Q: The target, a bacterial Roadblock/LAMTOR2 domain-containing protein, has this sequence: MLEGARLLDEQSVGTDLLFDQPFGMGNDTMAQKIEDILKEMGNEITGHIASTIVGMDALNIAAYSQQKIDIEMASAQMTLLIKLVETSVEKVMGSMTLEDDLLTTENTYMLLHVLPDKKHFMATIADRRTAVLGNMRLMSKIYSERIAKNMPH

The starting design is an 89-residue minibinder: SENEGLTLEELVRKILREIMEEILGKLDKAVKDFAKEKDKEGREAIRRYIEYIFRSAVRVLKMFEFYDESLIRELFRLFRKFKEEEAKQ

The two are predicted to dock like this:
Amino acid sequence: MLEGARLLDEQSVGTDLLFDQPFGMGNDTMAQKIEDILKEMGNEITGHIASTIVGMDALNIAAYSQQKIDIEMASAQMTLLIKLVETSVEKVMGSMTLEDDLLTTENTYMLLHVLPDKKHFMATIADRRTAVLGNMRLMSKIYSERIAKNMPH
Amino acid sequence: SENEGLTLEELVRKILREIMEEILGKLDKAVKDFAKEKDKEGREAIRRYIEYIFRSAVRVLKMFEFYDESLIRELFRLFRKFKEEEAKQ
């Protein structure tokens, strides 16, 4: 039960990694290009708070945030969520492709848009009081296609 | 179909295993790429990618309390293999 947690701690003792610090992914030229595209999109979405490109493996490719958000936590949670939604859609509709998933809270829109490669999604958070949802969806679609052309292989 | 009959808990654990297996596949490939890369700048880029993948994997395991022994052992086996390749160069 807790043996796995203890095993993880024991294995980690032998590593040199500082898990509470970034390891230089922010200096990747490809990641910087994608971040710049996210910034352009943010300027087109009134009320933009944050956006990130996340793999279906929960790994962040790039992010642009105008507020303090734990992007890694949000990305991992949203990855689990979108995979559960994909499963539910498949169960109900058969082999249907999920395009996006919108979460609406008291103060925010959170839009998860699946990229054309079906291996990544873009998560965008915006202030519900000022954002125009139609524009947010349109910009997400347009920029997801641009970003897909810049994805690493 | 293959999700038919699963409880919610079983489905969530299946998804988390899928996420971890994808991460481990990328880590394995990155370690192999590191072993073959001769350019100093290229080796440094792959090294940073490996460390990022490894850190992210540990965070996923901790965040979801998904302490699967086989996944943990494989994760650290791959990271140690990377360290062995790093020491050769």

Where do they meet?

A: The binder's first helix lies against target L80, K83, L84 and the D57 loop. Its second reaches target F19, F23, D70 and E72, and its third lines the target's N-terminal helix around L7, L8 and Q11. All structures and outcomes here are computed predictions, assessed at the interface, and none is measured.

Q: The starting design is the current lead. What happens when the binder takes R55W, Y67M and E69Y?

A: It ranks far lower, and no reliable complex emerges. In the lead, binder R55 pairs with target E72 and rests on F19 and F23. Binder Y67 covers target G4, A5 and L8, and binder E69 touches target L7. Losing the salt bridge may hurt, but the mutations cannot be judged separately.

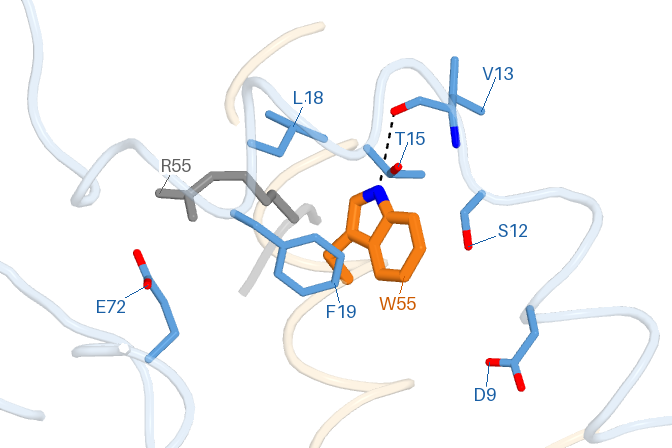
R55W near target L18, F19 and E72, with the old side chain gray, the new one orange and target residues blue. The close-ups each come from a single predicted structure, whose polar contacts are dashed; the text counts only contacts that most of the models share.

Q: What about F76M, in the third helix?

A: It is predicted to be tolerated, with no real gain. Methionine keeps the contacts with target L8 and Q11 but gives up S12 and T15. Binder K62 gains a salt bridge to target D9 and a hydrogen bond to S12, which may compensate.

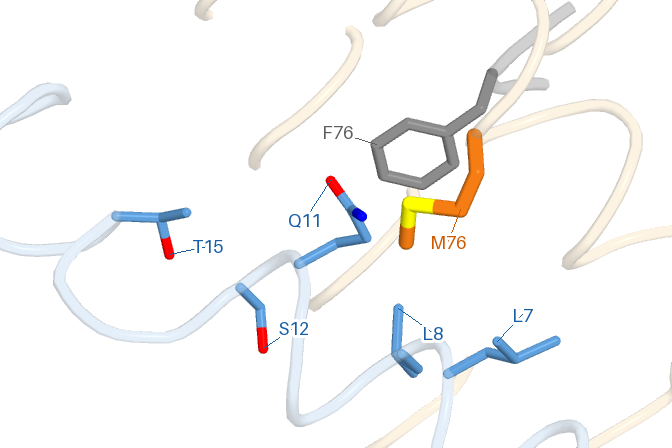
F76M beside target L8, Q11, S12 and T15.

Q: And I15W, Y52F and R73I together?

A: Predicted binding is much weaker, with no dependable placement of the binder. Tryptophan may crowd the spot where binder I15 meets target L80, K83 and L84. Phenylalanine lacks the hydroxyl of binder Y52, which hydrogen-bonds to the backbone of target N60. Binder R73 normally touches target L7. Any of the three could be responsible.

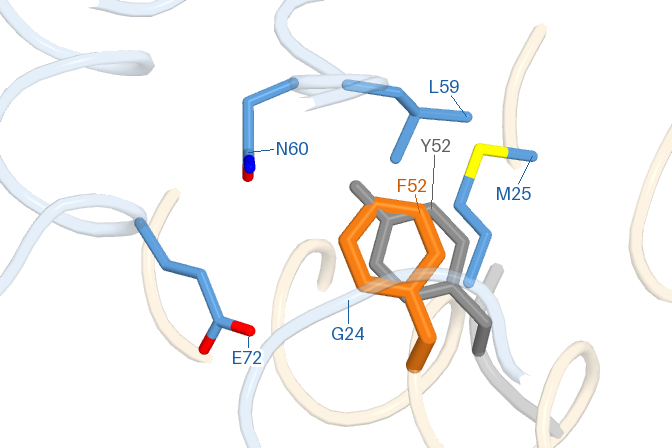
Y52F with target M25, L59 and N60.

Q: How does K62Y fare?

A: It ranks far lower. Binder K62 lies against target L8, which tyrosine only grazes. A rigid ring may fit worse than a flexible chain, but the contacts do not fully explain so large a drop.

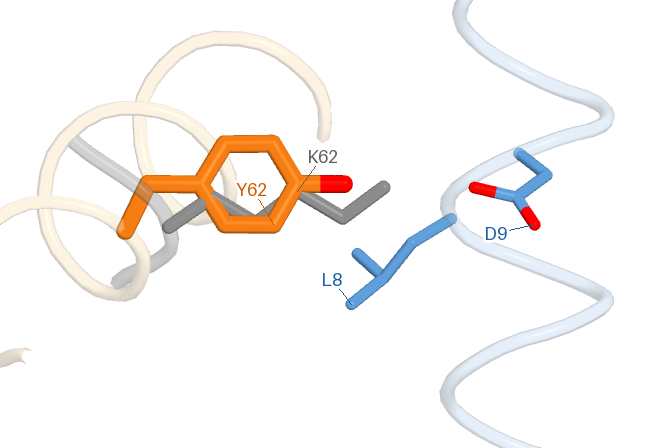
K62Y near target L8 and D9, with the old binder laid onto the new pose.

Q: What do L11S, F76W and F79N do?

A: The ranking hardly moves. Serine largely gives up binder L11's hold on target L84 and T87, tryptophan retains only target Q11, and asparagine loses target T15 and L17. The binder's own L8 now meets target L84, perhaps offsetting some of this.

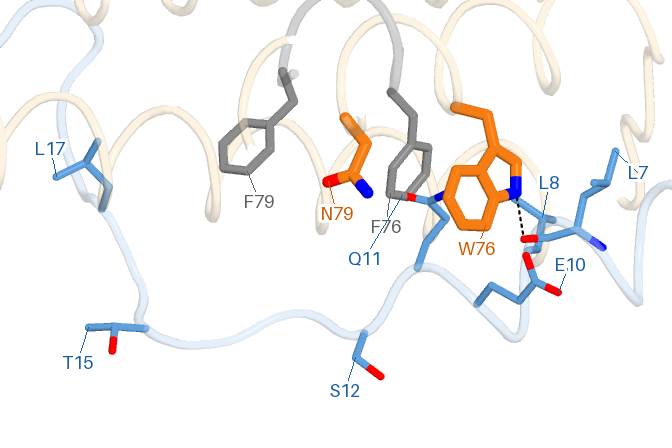
F76W and F79N near target Q11, T15 and L17.

Q: And L6E, in the binder's opening loop?

A: Predicted binding is essentially unchanged. Leucine has no stable partner, and glutamate merely brushes target K91. The opposite charges seem too loosely associated to matter.

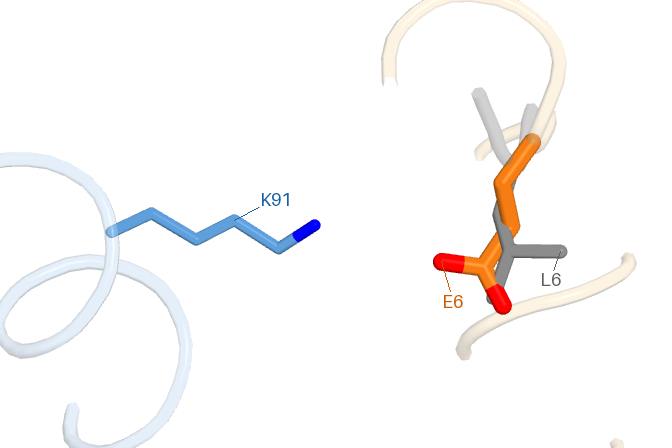
L6E with target K91.

Q: What comes of E22M, V58I and L61H?

A: The trio ranks level with the current lead. Methionine removes a negative charge beside target D57 and touches both it and M56. Isoleucine keeps target L8 but loses F19, while histidine hardly reaches target L8. Gains and losses may cancel.

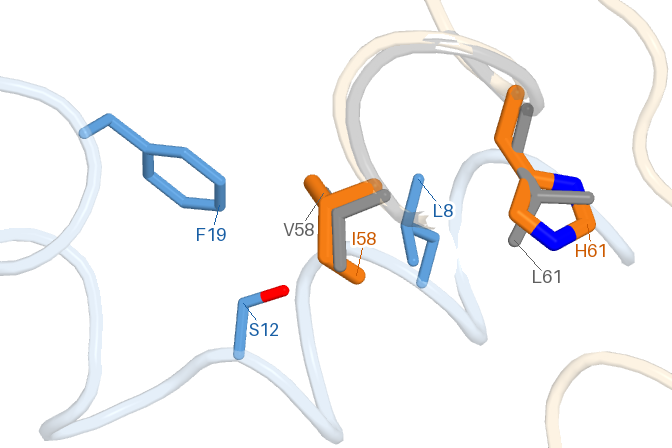
V58I and L61H beside target L8, S12 and F19.

Q: What does Y52A do?

A: It is predicted to be damaging. Alanine loses tyrosine's packing against target M25 and L59 and its hydrogen bond to the N60 backbone. This single mutation suggests that the loop needs a side chain large enough to reach it, though it cannot separate the ring's role from the hydroxyl's.

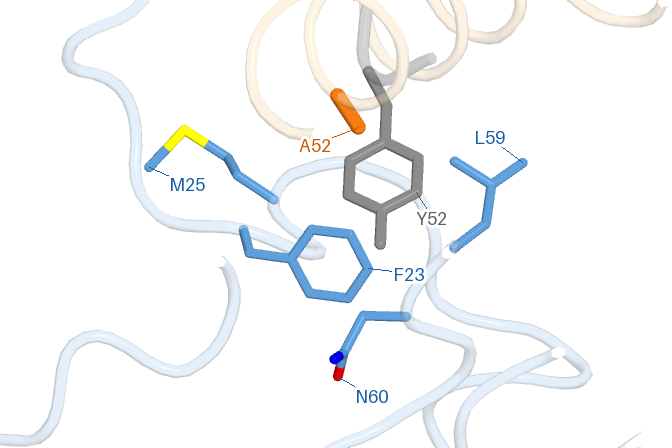
Y52A near target M25, L59 and N60.

Q: How about I15D, I23K and R59N?

A: This trial ranks far lower and yields no trustworthy pose. Aspartate puts a charge where binder I15 meets target L80 and L84. Lysine replaces binder I23 beside target D57, and asparagine removes binder R59's salt bridges to target D70 and E72. Burying a charge and breaking ion pairs are both plausible causes.

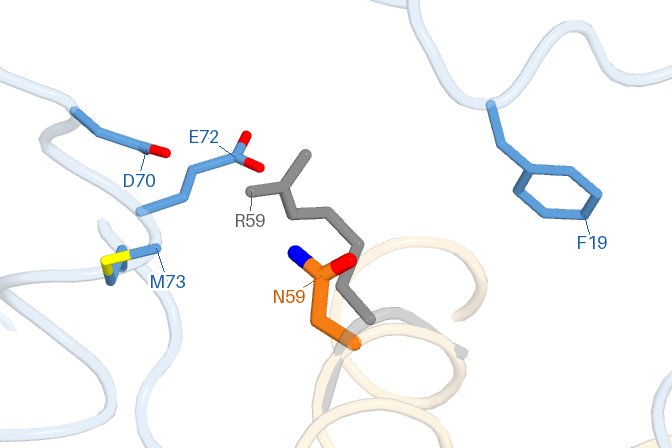
R59N near target D70 and E72, with the variant laid onto the earlier design's pose.

Q: And R80K?

A: It is predicted to be tolerated. Arginine's hydrogen bond to target Q11 disappears and lysine finds no lasting partner, so that bond appears dispensable. The starting design remains the current lead.

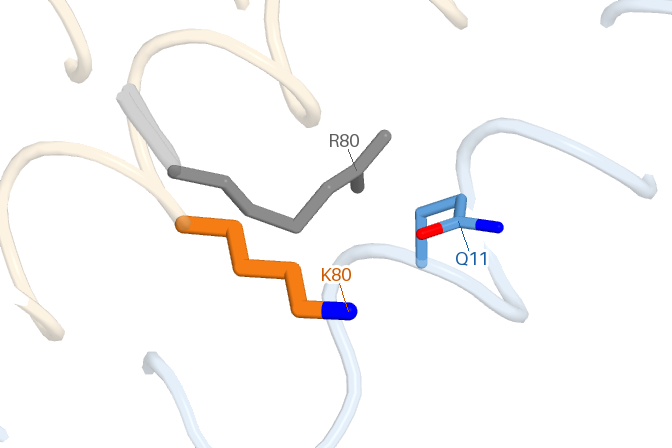
R80K with target Q11.

Q: What happens with I23Q, in the first helix?

A: It ranks higher and becomes the current lead. Isoleucine simply rests against target D57, whereas glutamine hydrogen-bonds to that residue's backbone and packs against L59. Binder Y52 also gains contacts with target N60 and E72. An amide probably suits this loop because it can satisfy exposed backbone groups.

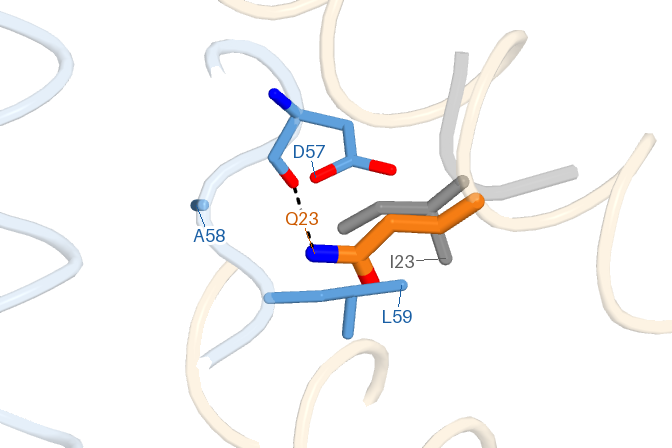
I23Q beside target D57, A58 and L59.

Q: What if E22M, E51L and L61F are added to that design?

A: The combination is predicted to be advantageous, and all three carry into the current lead. Methionine stays against target D57 without glutamate's repulsion. Leucine meets target L18, where binder E51 had no stable contact, and phenylalanine maintains the contact with target L8. Each is chemically sensible, but none can be credited alone, and E22M brought no net gain in its earlier combination.

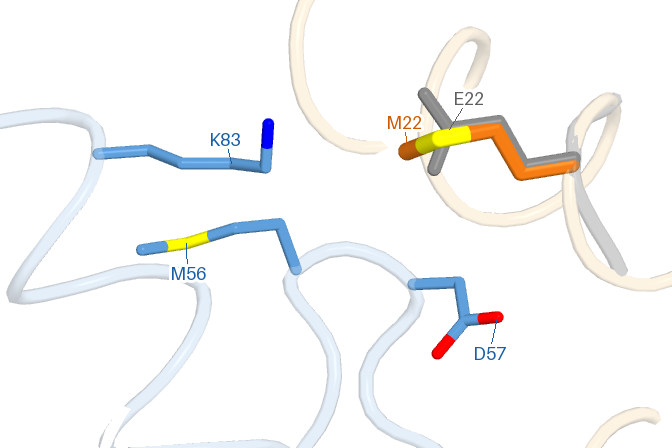
E22M near target M56, D57 and K83.

Q: How do R13K, Y49L and S70G fare?

A: They leave the ranking about where it is. Binder positions 13 and 70 have no regular target contact before or after. Leucine loses binder Y49's contact with target G26, apparently at little cost.

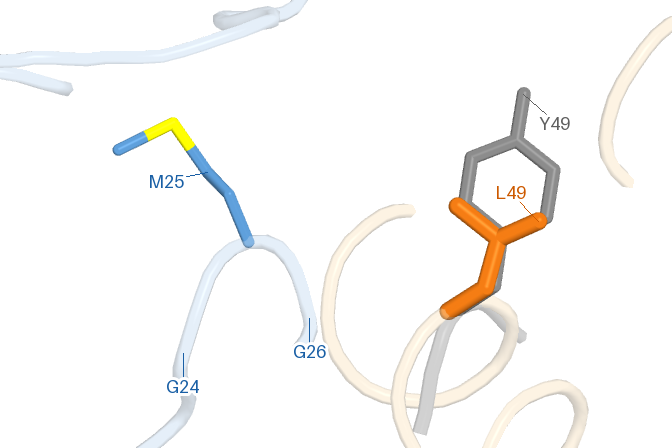
Y49L near target G24, M25 and G26.

Q: And Q23N?

A: Predicted binding is much weaker. Asparagine keeps the amide but is one carbon shorter. It loses the hydrogen bond to the target D57 backbone and scarcely contacts D57 or L59. Binder Y52 also loses a hydrogen bond to target N60 and its contact with E72. Reach seems to matter as well as polarity, so glutamine stays.

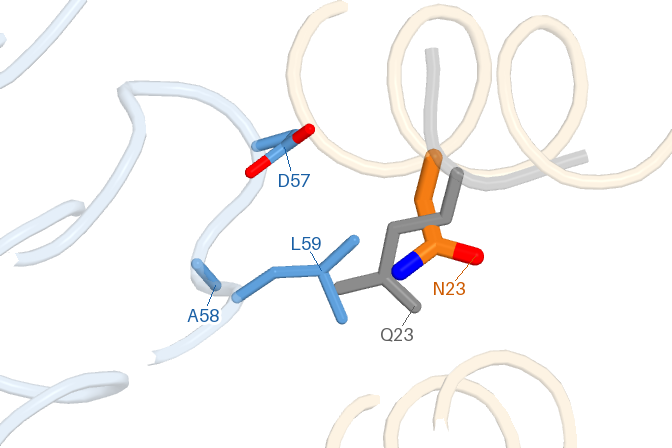
Q23N beside target D57, A58 and L59.

Q: What about the binder mutation L8Y?

A: It ranks about the same and is not kept. Tyrosine sits more fully against target L84 than leucine does, but binder Y52 loses a hydrogen bond to target N60. The extra contact brings no net benefit.

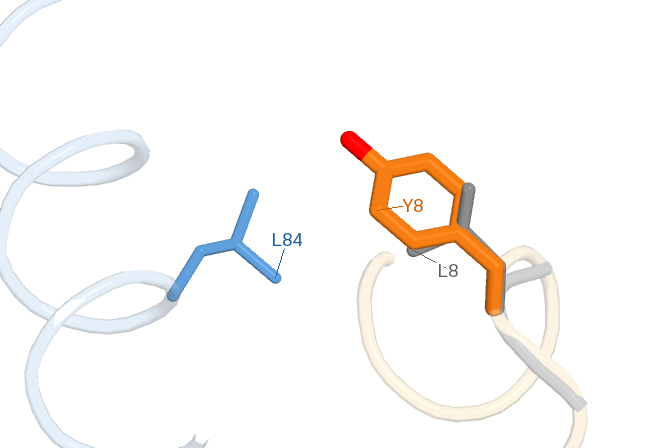
L8Y with target L84.

Q: Which design is best overall?

A: The one carrying E22M, I23Q, E51L and L61F, which ranks far higher than the start and has a confidently predicted interface: SENEGLTLEELVRKILREIMEMQLGKLDKAVKDFAKEKDKEGREAIRRYILYIFRSAVRVFKMFEFYDESLIRELFRLFRKFKEEEAKQ

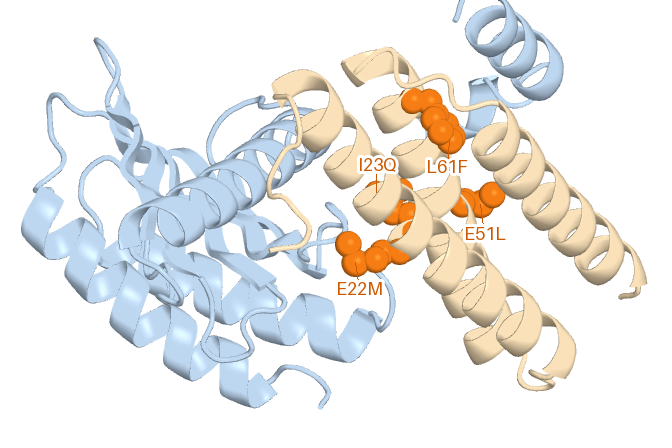
The final complex, with the target pale blue, the binder pale orange and the side chains that differ from the start as orange spheres.

Q: What does this target want from a binder?

A: The predictions favor close attention to the target loop from D57 to N60. The clearest evidence supports glutamine at binder position 23, long enough to hydrogen-bond to the backbone, and tyrosine at 52, offering both a ring and a hydroxyl. As a group, nonpolar residues at binder 22, 51 and 61 are favored against target D57, L18 and L8.

The modelled interface also rests on binder R55 and R59 facing the acidic patch of target D70 and E72, and on hydrophobic binder I15, F64 and Y67 covering the target's helices. These are worth preserving, although none is varied alone. Binder positions 6, 8, 76 and 80 accept the substitutions tried.

The predictions argue against shortening binder 23 to asparagine, trimming 52 to alanine or replacing K62 with tyrosine. More tentatively, they discourage bulk or charge at binder 15 and removal of either arginine at the acidic patch.